Engineer: The target is a putative pre-16S rRNA nuclease from unclassified Ferrovum.

Target sequence: MPEGTLLAFDYGLRFTGIAIGELALRTARPLETIETKNYSECLNLANMIVREWDPVLLVVGLPLDKEGNEQPLTEACRQFARDLESLTSIKSVLIDERYTSLEADLRMKERGLKVKDRMLTQHAEAAAIILQSYMESDVHE

Starting antibody Fv, with heavy (H:) and light (L:) chains each numbered sequentially: VH: EVQLQQSGAELVRAGSSVKMSCKASGYTFTSHEINWVKQRPGQGLEWIGYINVKRERGKYNEKFKGKTTLTVDKSSSTAYMQLRSLTSEDSAVYFCARPIDSYSSPALAYWGQGTTLTVSS VL: DISMTQGTSSLSARLGDRVTISCRASQDIYDHLNWYQQKPDGTVSLLIYYTDNLHSGVPSRFSGSGSGTDYSLTISTLEQEDIATYFCQQYFQLPETFGGGTKLEIK

Here is the predicted structure of the unmutated complex.
């Protein structure tokens, strides 16, 4: 049975949201959002965060349209997951993230965050929703 | 100033174990990992692994799993590397090193002076 | 494992020369490359990180460049203290790996 820290990523071309969770507690929280100019920089910064937290599993959101079809960013997220696994030697898994951006915005609104702050934190909130979904699913333990 | 002071040279018999140290100063010990690097005589550098000091968990080059154990003592700001079942292939200079302060790279900016290990038959 | 090849193991140049040391990765490493200098006394120092960033305190005559699989370290005007062995290192894939080194001598 896996114990330990999980990290989740809502990868984007400019912004990547990062969340952290503990498998034993089944809880996730936003950690941070990184803003990067290119893919290489994103991998570099993500690697440093992974090295700091030493997670046992990486969870990467997989964007699909409403019908489950691939989008241009879908393959980029698959590539990100593969490269991050290679870079860290920590297993990565892909999780369907449809509608997570709307839910993240609603959660931040409920917390009273300003519009500017919601834009800066929404990616980390989306990553937290992705991670929470993983931990609550029957994807095998 | 950041400094990594390594323990002195070791002459040990094949089949035994050795534990060498790397004492850190000039920064908050738990804020950065400690890497270990091997250099055999006349050869290049080989990455052994690192230990996350705050978490006290190592990440190892697969080649060195089973041979090497990385540990820390937070109270003395000291990292340790133990090598077991020593052979002549383990005769080398061993460095500890710490990454730069920059968030953008694990590049090794601070190096210890090295510990020379000689394994005799 | 990603192998790193430095095509020249030893290189001789005169004081004041422009010197370029090459490093090739067995696959794309997305600029995840550092350069180190090892002096004859064994002291190792970081020169360049993330392909082209000069580490604090390193003389401006050192520079890095490259992308994909091909990377270079350049010394614009060779000085006596630059006698050393130079190593590239990739960190795109664990285990991190170093090139075999290029020993620089002055003639």
């Amino acid at each position: 049975m896996p114990e330990g820290t999980l990290l989740a990523f809502d990868y984007g071309l400019r912004f990547t949201g990062i969340a952290i969770g503990e498998l034993a507690l089944r809880t996730a929280r936003p950690l941070e959002t990184i803003e990067t100019k290119n893919y290489s920089e994103c991998l570099n910064l993500a690697n440093m965060i992974v090295r700091e937290w030493d997670p046992v599993l990486l969870v990467v959101g997989l964007p699909l349209d409403k019908e489950g079809n691939e989008q241009p960013l879908t393959e980029a997220c698959r590539q990100f997951a593969r490269d991050l696994e290679s870079l860290t030697s920590i297993k990565s898994v892909l999780i369907d993230e449809r509608y997570t951006s709307l839910e993240a915005d609603l959660r931040m609104k409920e917390r009273g965050l300003k519009v500017k702050d919601r834009m800066l934190t929404q990616h980390a909130e989306a990553a937290a929703i992705i991670l929470q979904s993983y931990m609550e699913s029957d994807v095998h333990e | 100033e950041v400094q990594l002071q390594q323990s002195g040279a070791e002459l040990v018999r094949a089949g035994s174990s050795v534990k060498m140290s790397c004492k850190a100063s000039g920064y908050t010990f738990t804020s950065h990992e400690i890497n270990w690097v091997k250099q055999r005589p006349g050869q290049g550098l080989e990455w052994i692994g690192y230990i996350n000091v705050k978490r006290e968990r190592g990440k190892y080059n697969e080649k060195f799993k089973g041979k090497t154990t990385l540990t820390v003592d937070k109270s003395s700001s000291t990292a340790y590397m133990q090598l077991r079942s020593l052979t002549s292939e383990d005769s080398a200079v061993y460095f500890c090193a710490r990454p730069i302060d920059s968030y953008s790279s694990p590049a090794l900016a601070y190096w210890g002076q090295g510990t020379t290990l000689t394994v005799s038959s | 494992d990603i192998s790193m090849t430095q095509g020249t193991s030893s290189l001789s140049a005169r004081l004041g020369d422009r010197v370029t040391i090459s490093c090739r990765a067995s696959q794309d490493i997305y600029d995840h490359l550092n350069w180190y200098q090892q002096k004859p006394d064994g002291t190792v120092s970081l020169l360049i990180y993330y392909t082209d960033n000069l580490h604090s305190g390193v003389p401006s005559r050192f520079s890095g460049s490259g992308s994909g699989t091909d990377y270079s370290l350049t010394i614009s005007t060779l000085e006596q203290e630059d006698i050393a062995t130079y190593f590239c290192q990739q960190y795109f894939q664990l285990p991190e790996t170093f090139g075999g080194g290029t020993k620089l001598e002055i003639k």

All structures and binding outcomes here are computed predictions, with no measurements behind them.

Is there any binding benefit from H:Tyr50Gly + H:Ser104Asp?

Analyst: None, the pair is a large predicted liability. Originally, H:Tyr50 in CDR-H2 rests against target Arg51, and the backbone of H:Ser104 in CDR-H3 hydrogen-bonds to target Asn44. The variant has no reliable placement on the target, and neither change can be singled out.

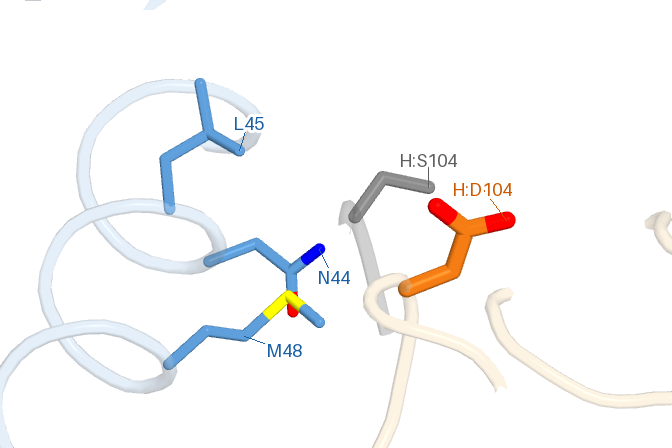
H:Ser104Asp, with the old side chain gray, the new one orange, and target Asn44, Leu45 and Met48 blue. Here and below, any dashes link polar atoms that lie close in one sampled model; some don't hold up in repeat predictions, and the text doesn't count them.

Engineer: Does H:Pro99Leu + L:Tyr30Lys make a weaker or stronger partner?

Analyst: Stronger, by prediction, so it becomes the baseline. In CDR-H3, H:Leu99 grazes target Met48, where proline had no steady contact. In CDR-L1, L:Lys30 trades tyrosine's contacts with target Tyr39 and Ser40 for a salt bridge to target Asp83. L:Phe92 gains a backbone hydrogen bond to target Ser86, while L:Tyr50 releases target Glu41 and Asn44. Either change could account for the gain.

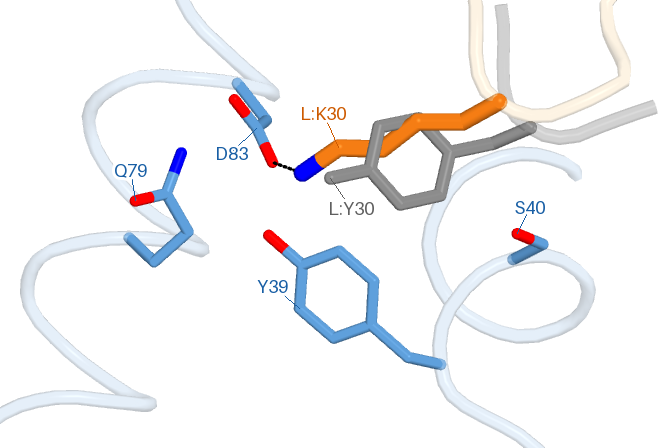
L:Tyr30Lys with target Tyr39, Ser40, Gln79 and Asp83.

Engineer: How does H:Pro106Asn compare with that baseline?

Analyst: It is expected to underperform badly. This CDR-H3 proline lies against target Met48, and with asparagine no dependable binding arrangement emerges. Proline's rigid, nonpolar ring may both shape the loop and suit the methionine.

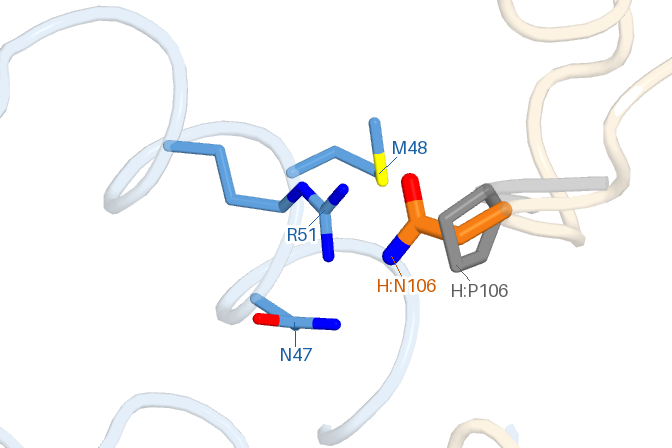
H:Pro106Asn laid onto the earlier design's pose, with target Asn47, Met48 and Arg51.

Engineer: Is H:Tyr103Phe + L:Gln93Gly a stronger or weaker binder?

Analyst: Much weaker in the model. In the baseline, H:Tyr103 in CDR-H3 brushes target Leu45 and Met48, and L:Gln93 in CDR-L3 sits against target Ser86. The variant cannot be placed with confidence. The missing hydroxyl or a loop loosened by glycine could be responsible.

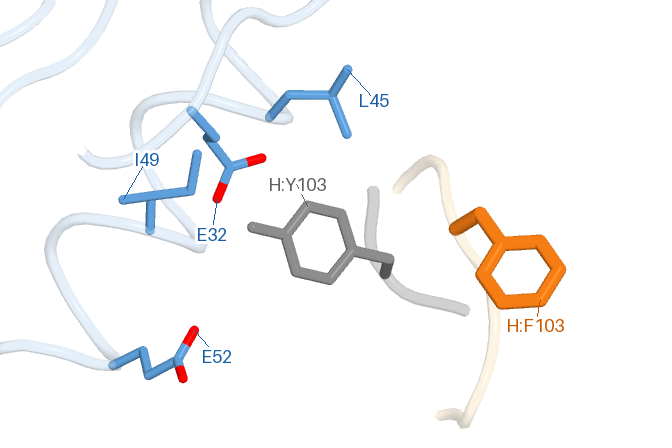
H:Tyr103Phe with target Glu32, Leu45, Ile49 and Glu52.

Engineer: Is H:Asn35Glu + H:Lys59Ile an upgrade?

Analyst: No, a steep predicted downgrade. H:Glu35 in CDR-H1 turns a faint contact with target Arg51 into a salt bridge, but H:Ile59 in CDR-H2 loses lysine's hydrogen bond to the target Thr88 backbone. Hydrogen bonding to target Ser86 also shifts from L:Phe92 to L:Gln93. The lysine may matter, or another acid may crowd those already around the arginine.

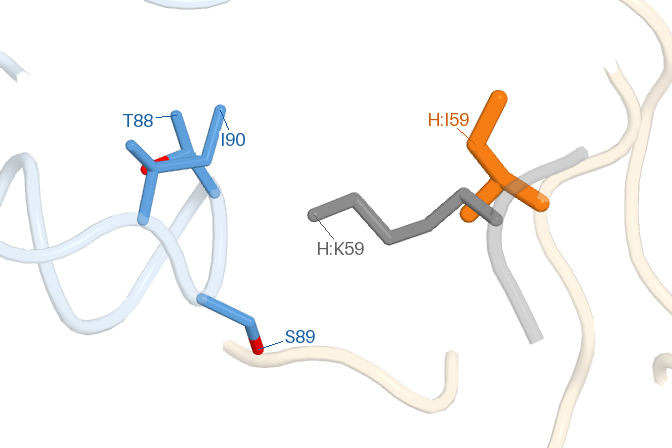
H:Lys59Ile with target Thr88, Ser89 and Ile90.

Engineer: Does H:Pro106Phe weaken or strengthen the association?

Analyst: It weakens the modelled association. Phenylalanine keeps proline's contact with target Met48 and reaches target Asn44, Asn47 and Arg51. H:Tyr103 also settles against that methionine, while L:Phe92 leaves target Leu87. The broader packing doesn't explain the decline, but alongside the asparagine result it suggests that proline's shape matters.

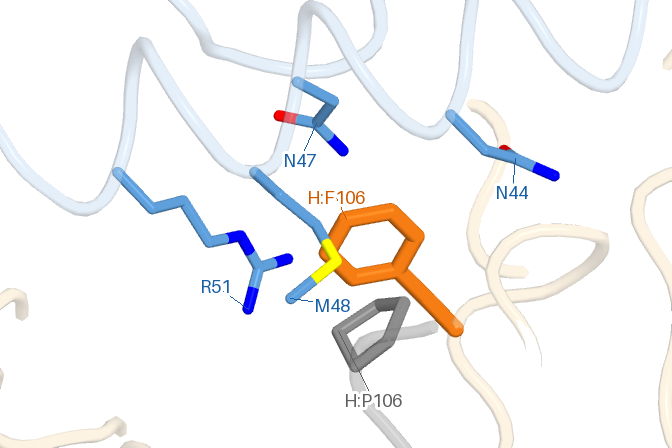
H:Pro106Phe with target Asn44, Asn47, Met48 and Arg51.

Engineer: Any benefit from H:Glu33Trp + H:Arg57Lys?

Analyst: None, predicted binding suffers greatly. The baseline has salt bridges from H:Glu33 in CDR-H1 to target Arg51 and from H:Arg57 in CDR-H2 to target Asp54. The variant gives no trustworthy complex. Tryptophan replaces charge with bulk, and lysine keeps its charge with less reach, so either bridge could be at stake.

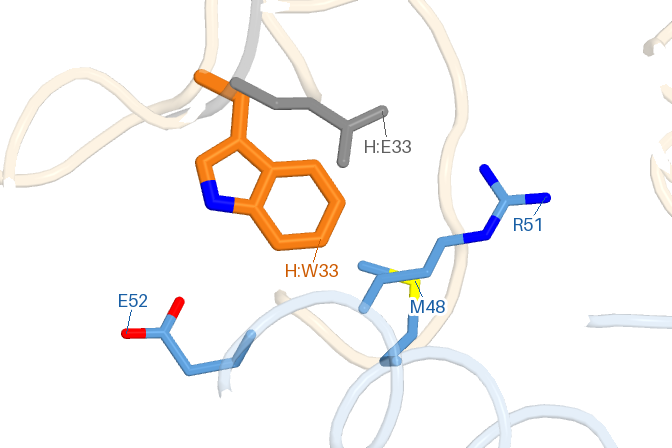
H:Glu33Trp with target Met48, Arg51 and Glu52.

Engineer: Is L:His32Ala + L:Gln93Phe a weaker or stronger partner?

Analyst: Apparently neither, by prediction, so the baseline stays. Alanine in CDR-L1 gives up histidine's packing and hydrogen bond with target Asn44. L:Phe93 lies against target Ser86 as glutamine did, and L:Phe92 swaps its backbone hydrogen bond to that serine for packing. The histidine contacts may be dispensable, or their loss may be offset.

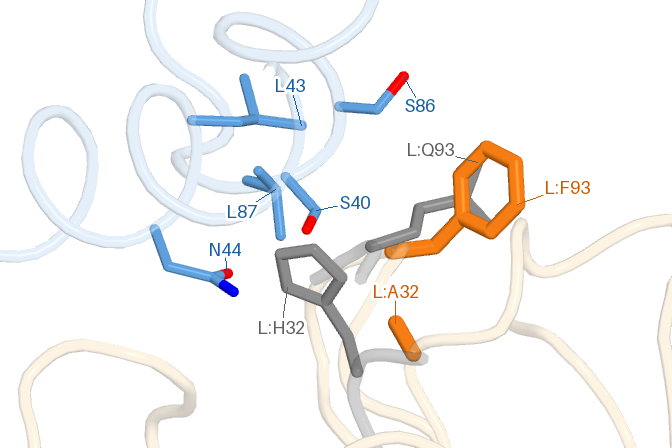
L:His32Ala + L:Gln93Phe with target Ser40, Leu43, Asn44, Ser86 and Leu87.

Engineer: How does H:Arg55Met + H:Ser105Leu fare against the baseline?

Analyst: It is predicted to fall far short. H:Arg55 in CDR-H2 leans on target Trp53, whereas methionine only skims it and target Glu52. In CDR-H3, serine's light touch on target Met48 gives way to leucine packing against target Asn44. H:Lys54 even gains a salt bridge to target Glu52. Losing arginine or adding bulk to the loop may outweigh those gains.

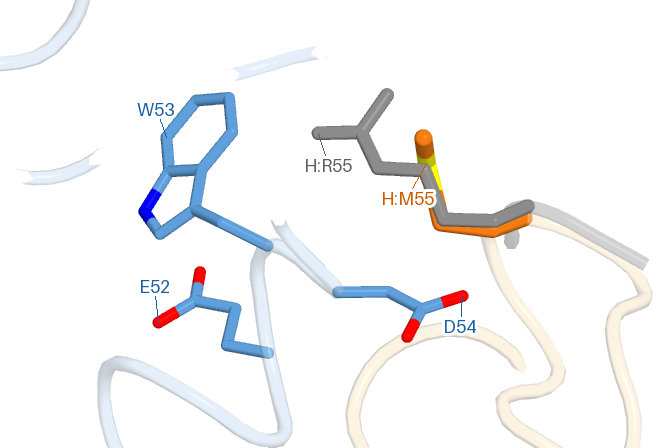
H:Arg55Met with target Glu52, Trp53 and Asp54.

Engineer: Is L:Lys30His stronger or weaker?

Analyst: Stronger, as computed, and it is the new baseline. Histidine drops the salt bridge to target Asp83, nestles against target Tyr39 and Ser40, and hydrogen-bonds to that serine through both backbone and side chain. L:Tyr50 regains target Glu41 and Asn44, and L:Tyr91 packs against that asparagine, although L:Phe92 loses backbone bonds to target Ser86 and Leu87. A close fit here seems worth more than the charge pair.

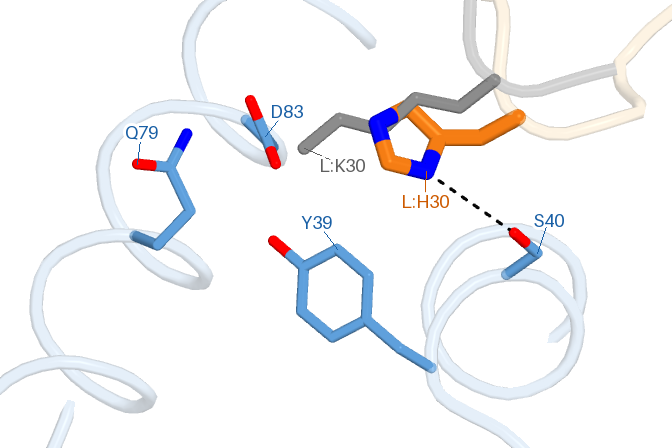
L:Lys30His with target Tyr39, Ser40, Gln79 and Asp83.

Engineer: Is H:Tyr50Ile + H:Ser104Thr an upgrade?

Analyst: No, a major predicted downgrade. Isoleucine hardly reaches target Arg51, where tyrosine packed, while threonine keeps the backbone bond to target Asn44. H:Asn52 loses its hydrogen bonds to the backbone of target Arg51 and Glu52, and L:Phe92 leaves target Leu87. An aromatic face may support arginine best, though threonine's branching could also contribute.

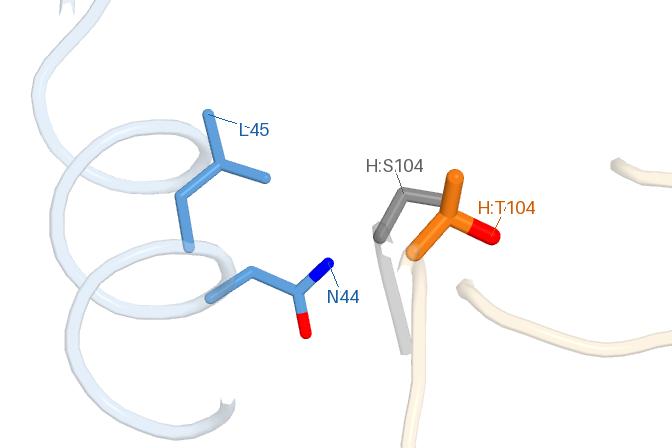
H:Ser104Thr with target Asn44 and Leu45.

Engineer: Does H:Arg57Ser + L:Tyr91Met weaken or strengthen the association?

Analyst: It weakens it sharply in the prediction. H:Arg57 packs and pairs with target Asp54, and L:Tyr91 in CDR-L3 packs and hydrogen-bonds with target Asn44. The variant's placement is uncertain, but serine lacks the charge and methionine the hydroxyl, and either loss could matter.

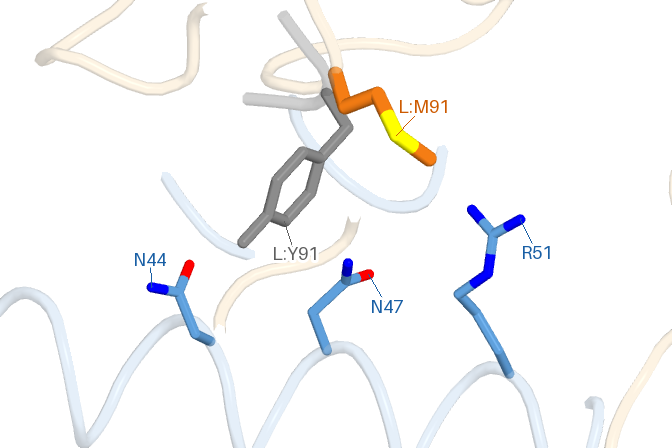
L:Tyr91Met with target Asn44, Asn47 and Arg51.

Engineer: Any benefit from H:Ser104Asp alone?

Analyst: None, it is a severe predicted liability by itself. No convincing complex emerges. Serine bonds to target Asn44 through its backbone, which aspartate also has, so the trouble may be fitting a larger, charged group against the helix.

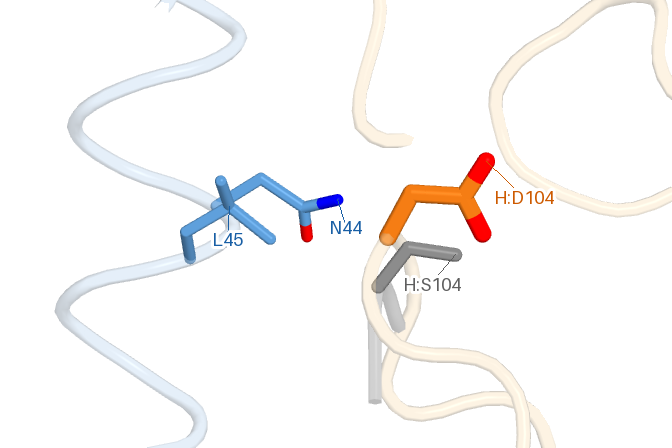
H:Ser104Asp laid onto the earlier design's pose, with target Asn44 and Leu45.

Engineer: How does H:Ser105Asn compare with the baseline?

Analyst: It is expected to underperform. Serine grazes target Asn44 and Met48, and asparagine only the latter. Further away, L:His30 loses its packing on target Tyr39 and its side-chain bond to target Ser40, and L:Tyr50 releases target Glu41. L:Phe92 regains backbone bonds to target Ser86 and Leu87. A larger residue here may shift how the light chain sits.

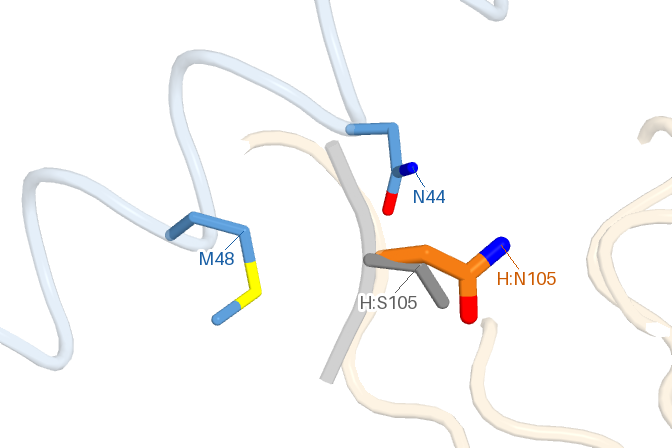
H:Ser105Asn with target Asn44 and Met48.

Engineer: Does H:Glu33Val + L:Asp31Asn make a weaker or stronger partner?

Analyst: Far weaker, the prediction suggests, with no well-defined bound position. Valine cannot form glutamate's salt bridge with target Arg51, whereas L:Asp31 in CDR-L1 only brushes target Ser40. The lost bridge is the likelier cause, though it isn't isolated.

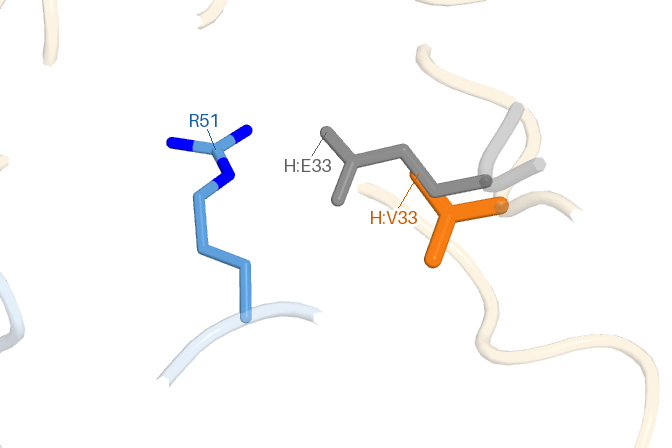
H:Glu33Val laid onto the earlier design's pose, with target Arg51.

Engineer: Is H:Tyr103Arg + L:His30Leu a stronger or weaker binder?

Analyst: Stronger in the model, and both changes are kept. Where tyrosine only skimmed the helix, H:Arg103 lies along target Leu45, Met48 and Ile49 and forms salt bridges with target Glu32 and Glu52. Its long stem and charged tip seem suited to a greasy patch edged with acids. L:Leu30 retains packing on target Tyr39 and the backbone bond to target Ser40, while L:Tyr50 takes over the side-chain bond to that serine. L:His32 and L:Phe92 lose packing on target Asn44 and Leu43, respectively. Neither change can take sole credit.

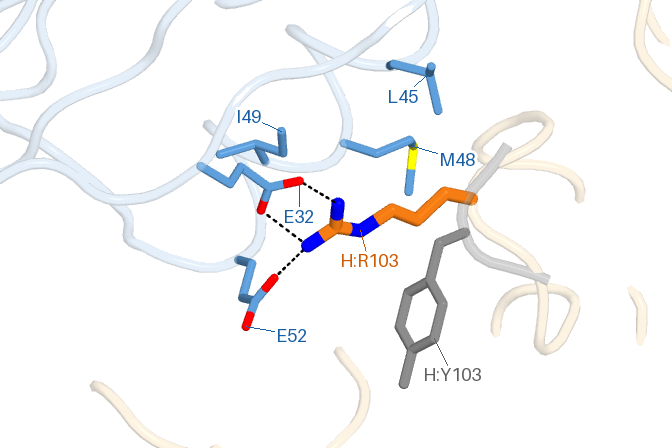
H:Tyr103Arg with target Glu32, Leu45, Met48, Ile49 and Glu52.

Engineer: Which design is best overall?

Analyst: The one carrying H:Pro99Leu + H:Tyr103Arg + L:Tyr30Leu relative to the start. Its predicted binding is far better, and its interface is confidently modelled.

Final sequence: VH: EVQLQQSGAELVRAGSSVKMSCKASGYTFTSHEINWVKQRPGQGLEWIGYINVKRERGKYNEKFKGKTTLTVDKSSSTAYMQLRSLTSEDSAVYFCARLIDSRSSPALAYWGQGTTLTVSS VL: DISMTQGTSSLSARLGDRVTISCRASQDILDHLNWYQQKPDGTVSLLIYYTDNLHSGVPSRFSGSGSGTDYSLTISTLEQEDIATYFCQQYFQLPETFGGGTKLEIK

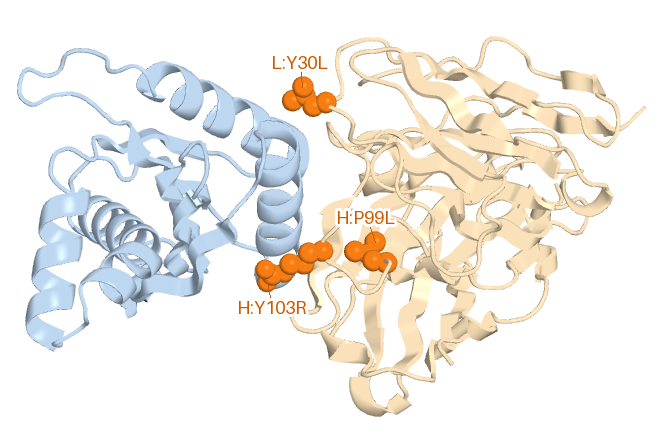
The final complex, with the target pale blue, the binder pale orange and the side chains that differ from the start as orange spheres.

Engineer: What does this target want from a binder?

Analyst: The predictions favor surrounding target Arg51 with acids at H:Glu33 and L:Glu96 and an aromatic ring at H:Tyr50. They favor long basic side chains nearby: H:Arg57 for target Asp54, H:Arg55 and H:Lys59 for the backbones of target Trp53 and Thr88, and H:Arg103 for target Glu32 and Glu52. Much of this rests on paired changes or contacts alone. Single changes more directly support H:Pro106 against target Met48, and small serines at H:104 and H:105.

On the light chain, they favor histidine or leucine at L:30 against target Tyr39, with L:Tyr50 and L:Tyr91 hydrogen-bonding to target Ser40 and Asn44. In the final model, L:Gln93 and the backbone of L:Leu94 hold target Ser86.

They argue against aspartate at H:104, larger residues at H:105, replacing H:Pro106, and stripping the partners of target Arg51 and Asp54. Extra packing or a new salt bridge does not by itself ensure better predicted binding.